The surface this binder covers on its target, a bacterial oxidoreductase, runs from the side of a helix across several largely hydrophobic strands to the loops beside them.

Target sequence: MTGKPVSVVTGAAHGIGRETAIRLAAEGFFVVAADRDEAVSEVAELTGGRAVQCDVTDPEAVQELADGLDRLDVLVNNAGVWEFIPLAETTVERYRRVMDINVLGSLLCLQTLTPVMARSGGGSIVNLTSFLAETTRAESGIYPAAKAAINALTRQAAVEYAELGIRVNAVGPGMIQTEGPVTCTGRRARSGTGVAATSRSAASAAPRTSPG

Starting minibinder, 69 residues: MDYAKFTVPFILQTMVSFVGGYSLQQARDLRDMILGAMAHFDLDEKEERDSYDMLDTVQAKIDELEAQQ

Co-folded model of the target and the binder:
Amino acid sequence: MTGKPVSVVTGAAHGIGRETAIRLAAEGFFVVAADRDEAVSEVAELTGGRAVQCDVTDPEAVQELADGLDRLDVLVNNAGVWEFIPLAETTVERYRRVMDINVLGSLLCLQTLTPVMARSGGGSIVNLTSFLAETTRAESGIYPAAKAAINALTRQAAVEYAELGIRVNAVGPGMIQTEGPVTCTGRRARSGTGVAATSRSAASAAPRTSPG
Amino acid sequence: MDYAKFTVPFILQTMVSFVGGYSLQQARDLRDMILGAMAHFDLDEKEERDSYDMLDTVQAKIDELEAQQ
């Protein structure tokens, strides 16, 4: 399907990621749907695109995803997990799982896919920071820290990639407060402020339910 | 093409398609995200109309849930 804009959606087997992939295909994108769950192959059939079984915490898998791309115009970082485990009960293993999938996975996709996007003349990255995780409970554990880390990564990536024509935004709860990522000056800088659609941090962002 | 001006509202529209299952706070958060995107991007006439359609849908869910309180 030469000549189409290309999108990658991670966490695309289910929920918002799946629907985003289907809707991008309807808009004329060639969609590369990535998920560790083999169910992602169904999304390729629905979109007429491609499915890649990919664990975003595995650098080799992310590199293979990147190596399979001729171009990249839109990246939707949606892969993640959501667990309500109080701090006192958060084991090192649970900590690593949450931080690796949500934070490291976002970083690896940013690092590995932006060179493809830059060679394509720039593009757009959206990091979903868990839109619908509603928590006003003391038992949210490390989830708020992971969310804050993704927001910070978004701001830093927006600064570093602006000169490449790449805009980086985050969508999710906690973006309703009055500021988002720091604006970086570049060819698109006057419109390049990351959108910080924030709310109180307790809101659930996605129906994603991968227990992993 | 300005993919950021396309991509963020596009994902918000996708979230709106799930609004039927949201809590009151989730629906309010989504409304605030849509308003924030409208304030941030220079939208053309169609994009602005699409954004108001999203707000109407989300507000209807908010009103429904408030009536249940």

All structures and binding effects here are computed predictions, not experimental measurements. Each mutant is built on the running best, initially the starting design, and compared with it. Edited positions belong to the binder, and the residues they touch belong to the target.

What follows from F to Q at position 10, T to Q at position 14 and D to L at position 32? F10 rests against target R23, L24 and E27, T14 touches E19 and hydrogen-bonds to R23, and D32 grazes I176.

Prediction: A large loss, with no reliable placement of the binder. Disturbing two contacts with the target helix is a plausible cause.

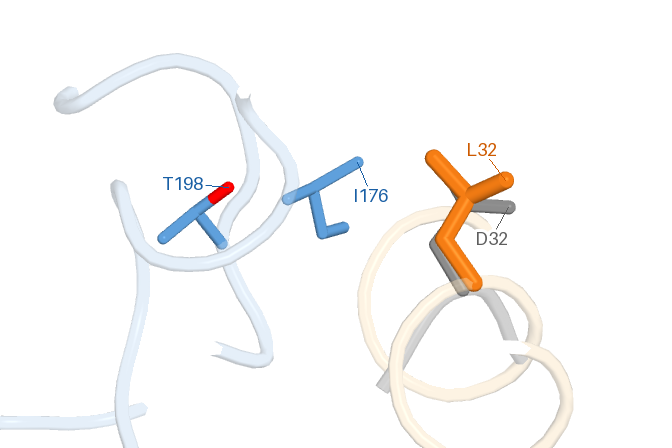
D to L at position 32, overlaid on the earlier pose near target I176 and T198, with the old side chain gray, the new one orange and target residues blue. Here and below, any dashes link polar atoms that lie close in one sampled model; some don't hold up in repeat predictions, and the text doesn't count them.

How about K to L at position 5 with I to V at position 11? K5 has no lasting contact, while I11 sits on target strand residues V76, V126 and L128.

Prediction: The modelled interaction gets weaker. In a shifted pose, L5 reaches R187, but V11 keeps only L128. Valine may be too short to fill this hydrophobic patch.

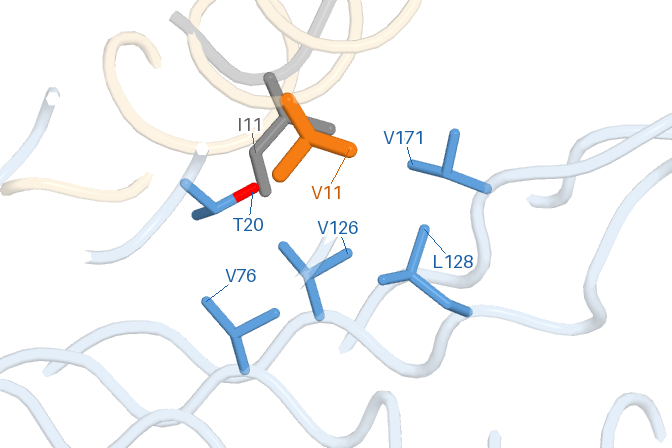
I to V at position 11, with target V76, V126 and L128.

What do Y to Q at position 3, F to N at position 6 and A to E at position 37 do? Y3 contacts target F29, D73, V74 and S124, F6 covers L24, E27 and F29, and A37 brushes V195.

Prediction: A loss, and the pose becomes uncertain. Polar amides probably replace the rings around target F29 poorly.

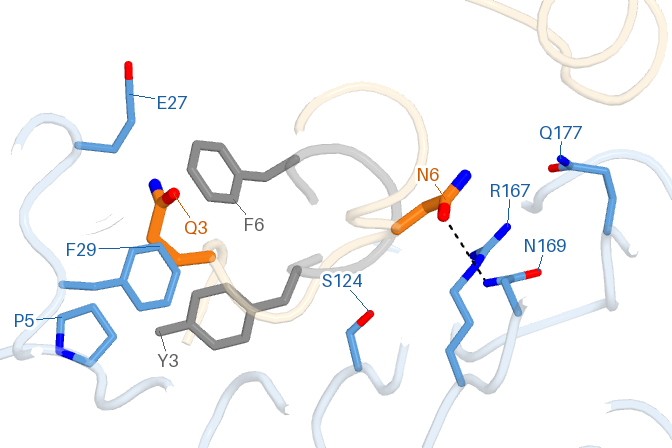
Y to Q at position 3 and F to N at position 6, near target E27 and F29.

What if we combine Y to H at position 3, K to S at position 5, M to W at position 15 and F to V at position 18? Y3 lies by target F29 and K5 is free; M15 touches F131 and V171, and F18 touches G15, I16 and E19.

Prediction: Modelled binding weakens. W15 adds I16, but H3 touches just P5 and F29, and V18 retains only E19. Thinner packing at both ends of the binder's first helix may be responsible.

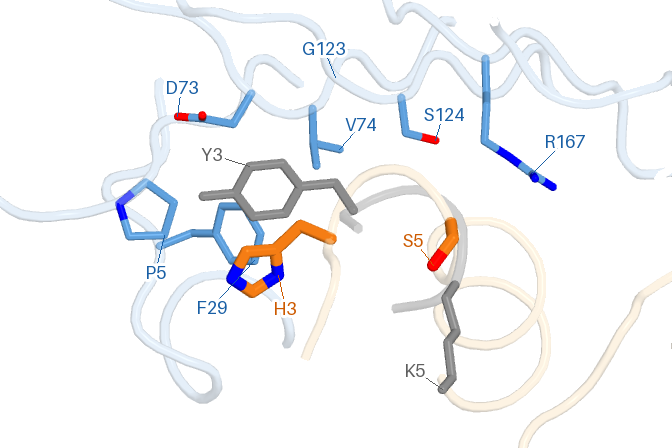
Y to H at position 3 and K to S at position 5, near target P5, F29 and R167.

How does M to Q at position 1 fare with T to H at position 14? M1 has no stable partner, whereas T14 lies against target E19 and R23.

Prediction: The modelled interaction gets much weaker, with no dependable pose. A histidine ring may crowd the target helix.

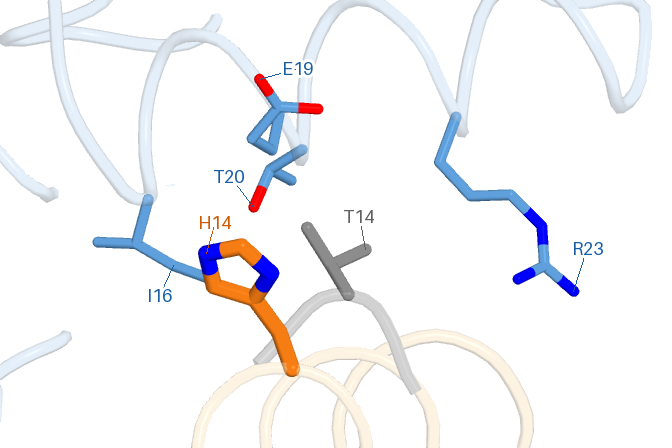
T to H at position 14, with target E19, T20 and R23.

What comes of K to L at position 5, F to Y at position 18 and D to T at position 32? Of these, only F18 makes substantial contact, with target G15, I16 and E19.

Prediction: A loss. Y18 gives up G15, and the shifted binder trades packing on target L24 and F131 for contacts elsewhere, including hydrogen bonds to R187 and R190. The added hydroxyl may fit poorly, though its effect is not isolated.

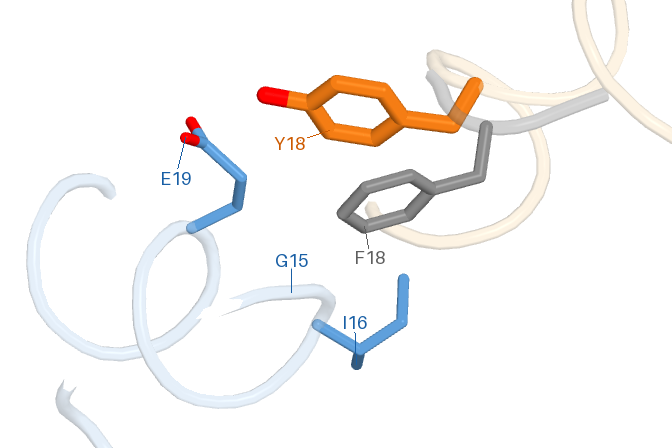
F to Y at position 18, with target G15, I16 and E19.

What about F to R at position 10 and Q to F at position 26? F10 leans on the target helix, and Q26 hydrogen-bonds to the backbone of L132.

Prediction: Weaker modelled binding, even though R10 forms a salt bridge with E27. F26 meets P173 but cannot keep the hydrogen bond, and R10 loses packing on R23. The new charge pair apparently does not cover those costs.

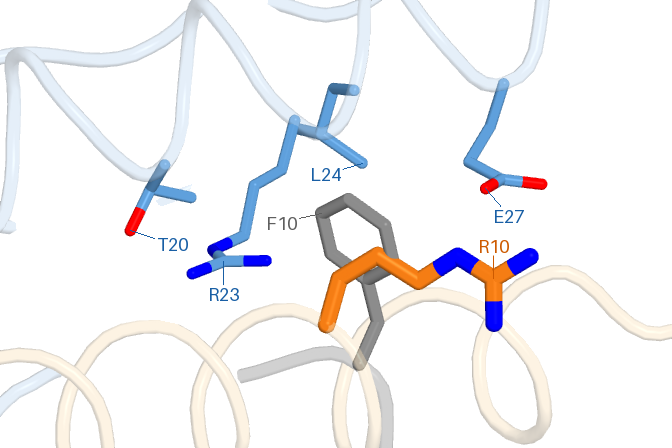
F to R at position 10, with target R23, L24 and E27.

What happens with F to D at position 10, Y to E at position 22, Q to Y at position 26 and D to H at position 29? F10 touches target R23, L24 and E27, while the others meet or skim loop residues F131, L132 and P173.

Prediction: A large loss, leaving no trustworthy pose. Aspartate at position 10 would remove packing and could repel target E27, but any of these edits may contribute.

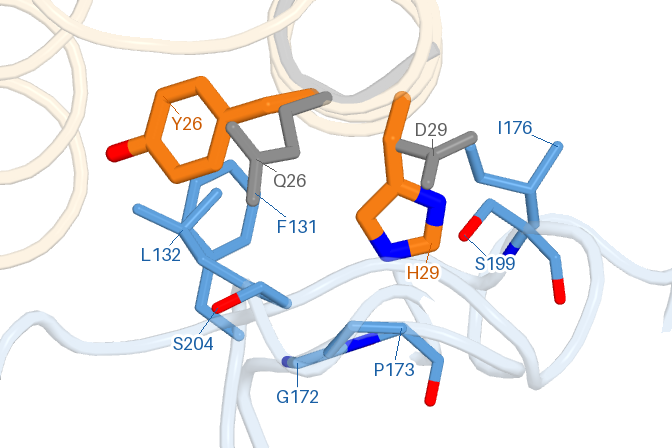
D to H at position 29 and Q to Y at position 26, overlaid on the earlier pose near target F131, L132 and P173.

Where does V to L at position 8 lead, paired with T to H at position 14? V8 contacts target N169, V171 and V195, and T14 hydrogen-bonds to R23.

Prediction: Modelled binding falls sharply, and the binder cannot be placed reliably. Histidine at position 14 now features in two large losses, making it the likelier culprit.

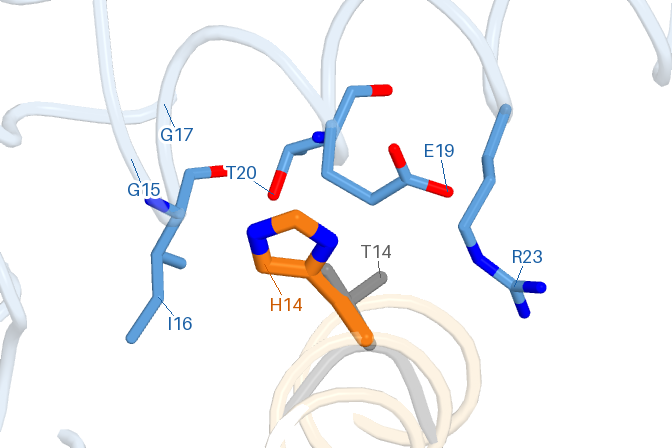
T to H at position 14, overlaid on the earlier pose near target E19, T20 and R23.

How does the design respond to T to R at position 14, M to R at position 15, Y to R at position 22 and R to V at position 28? T14 faces the target helix, M15 and Y22 share target F131, and R28 has no regular partner.

Prediction: A large loss, without a credible pose. Long, charged side chains probably suit neither the space beside target R23 nor the greasy surface around F131.

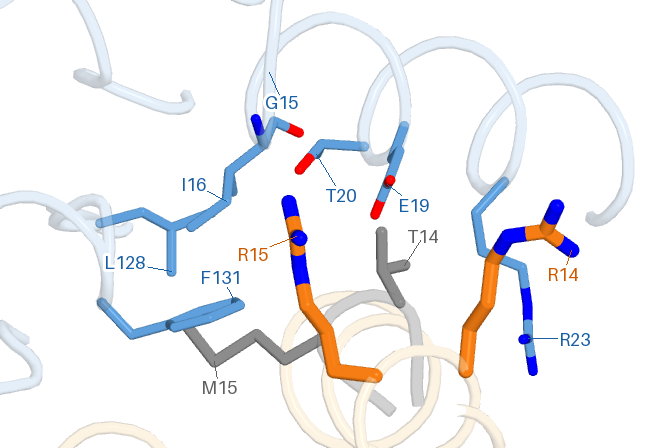
M to R at position 15 and T to R at position 14, near target E19, R23 and F131.

What is the effect of F to L at position 18 and H to N at position 40? F18 covers target G15, I16 and E19, and H40 only skims R167.

Prediction: A gain, and both edits enter the running best. L18 keeps I16 and E19, and N40 makes a backbone hydrogen bond to R187. Binder T14 now reaches target T20, and M15 reaches I16. Leucine may let the helix settle while offering more reach than valine.

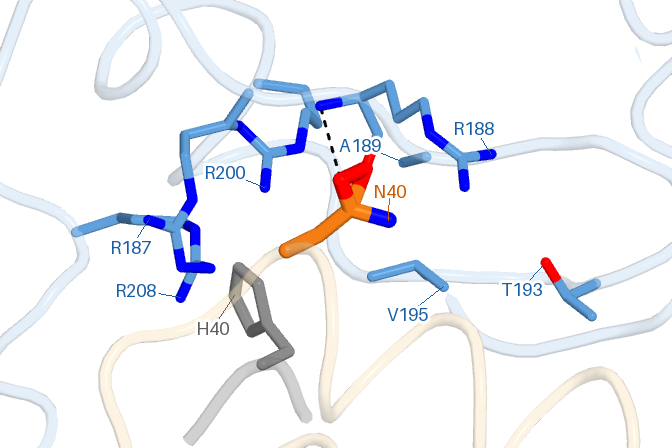
H to N at position 40, near target R187.

What do G to S at position 36 and A to F at position 37 bring? Neither old residue holds a contact in the running best.

Prediction: The modelled interaction gets stronger, so both carry forward. S36 meets target G174 and F37 meets M175, while binder T7 gains a hydrogen bond to S124. New packing from the second helix seems to outweigh lost contacts with target F131.

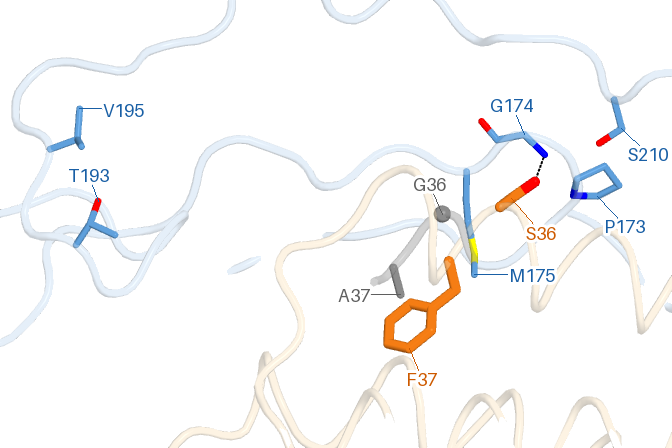
G to S at position 36 and A to F at position 37, with target G174 and M175.

How do L to V at position 12 and F to Y at position 37 compare? L12 touches target V171 and M175, and F37 also touches M175.

Prediction: Essentially no change, and the running best stands. V12 loosens its contacts while Y37 keeps M175, suggesting that either ring can serve there.

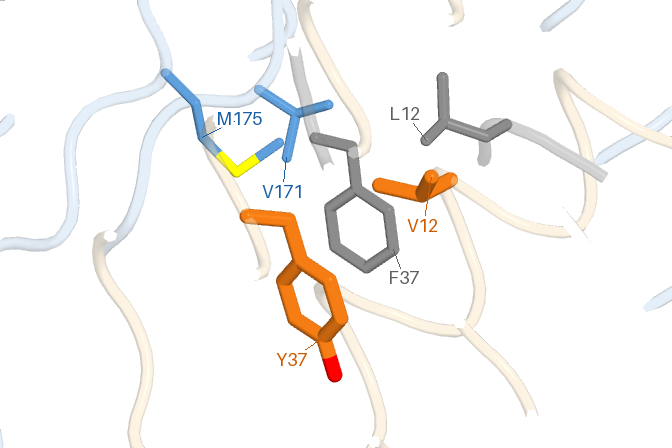
L to V at position 12 and F to Y at position 37, with target V171 and M175.

What about Q to E at position 25, D to G at position 32 and F to S at position 41? Q25 is free, D32 grazes target S210, and F41 lies on M175, I176 and Q177.

Prediction: Modelled binding stays about level, and the edits are not kept. S41 hydrogen-bonds to Q177 and the binder regains target F131, perhaps offsetting the missing ring.

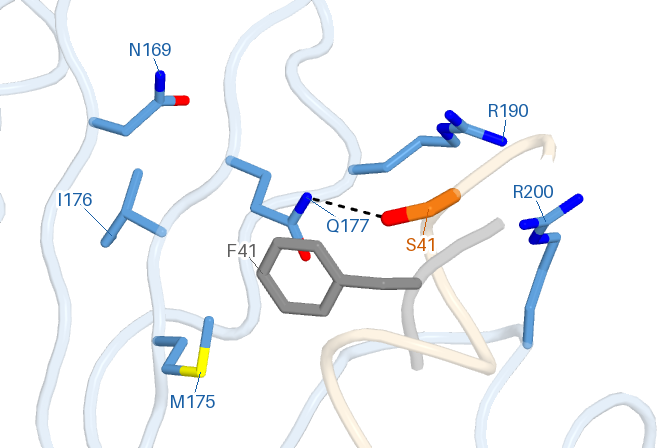
F to S at position 41, with target M175, I176 and Q177.

What results from P to R at position 9, F to L at position 10 and S to T at position 23? P9 has no lasting contact, F10 sits on target R23, L24 and E27, and binder S23 hydrogen-bonds to E134.

Prediction: A gain, making this the running best. L10 keeps R23 and L24, R9 finds no partner, and T23 brushes A133. Binder T7 and I11 gain strand contacts as the pose shifts. Leucine preserves hydrophobic character and removing proline may steady the helix, but the contacts do not settle the cause.

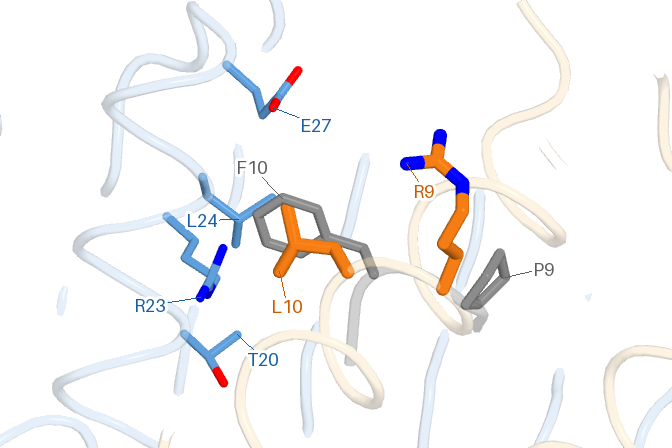
F to L at position 10 and P to R at position 9, near target R23, L24 and E27.

What happens with F to L at position 6, T to A at position 14, E to D at position 47 and D to E at position 63? F6 touches target L24, E27 and F29, and T14 touches E19 and hydrogen-bonds to R23. The other two sit off the interface in the third helix.

Prediction: Modelled binding strengthens, and all four edits are kept. L6 holds E27 and F29, A14 nestles against E19 and T20, and binder L18 gains G15. Given the losses with glutamine, histidine and arginine, small size at position 14 may matter more than the hydrogen bond.

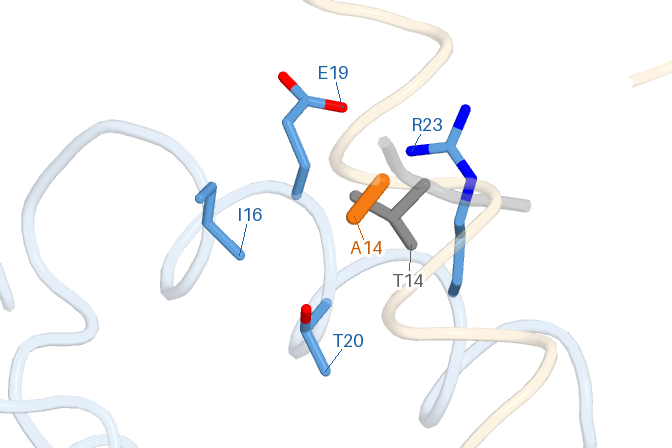
T to A at position 14, with target E19, T20 and R23.

How do Y to M at position 3 and D to W at position 29 fare? Y3 contacts target P5, F29, D73 and V74, and binder D29 touches P173.

Prediction: Little difference, so the running best is unchanged. M3 keeps only target F29, while W29 adds T135. The two effects may cancel.

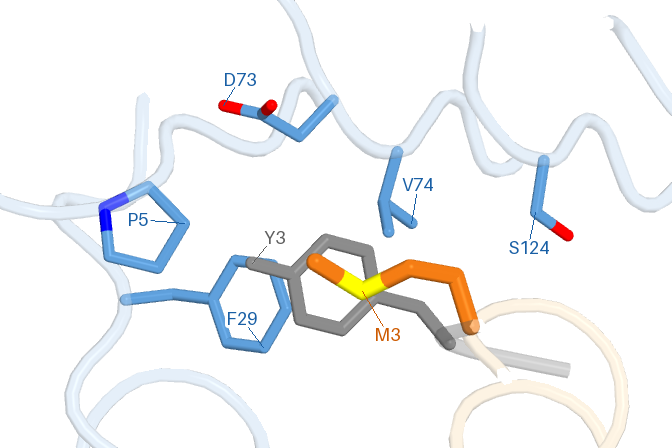
Y to M at position 3, with target P5, F29, D73 and V74.

The best design overall is therefore the mutant that introduced A14, a large predicted gain over the start with a confidently modelled interface. It carries L6, R9, L10, A14, L18, T23, S36, F37, N40, D47 and E63.

Final sequence: MDYAKLTVRLILQAMVSLVGGYTLQQARDLRDMILSFMANFDLDEKDERDSYDMLDTVQAKIEELEAQQ

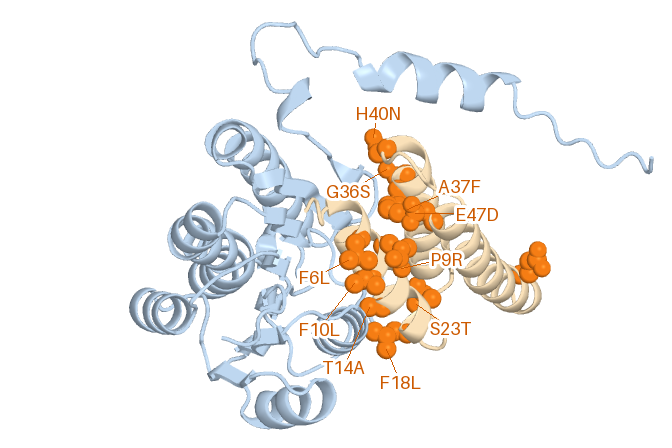
The whole final complex, with the target pale blue, the binder pale orange and side chains that differ from the start as orange spheres.

For this target, the predictions favor a first helix with a compact hydrophobic face. Leucines at binder positions 6, 10 and 18 and a small residue at 14 follow the target surface from G15 to F29. Binder T7, V8 and I11 cover the strands, with isoleucine apparently fitting better than valine at 11. At the N-terminus, binder D2 pairs with target R167 and Y3 lies against F29. Further along, binder Q26 hydrogen-bonds to the backbone of target A133, while M33, S36 and F41 cover the target stretch from V171 to T178.

The predictions disfavor bulky side chains at position 14, polar or charged replacements at 6 and 10, and valine or tyrosine at 18. Because every mutant combines edits, these preferences for individual positions remain inferences.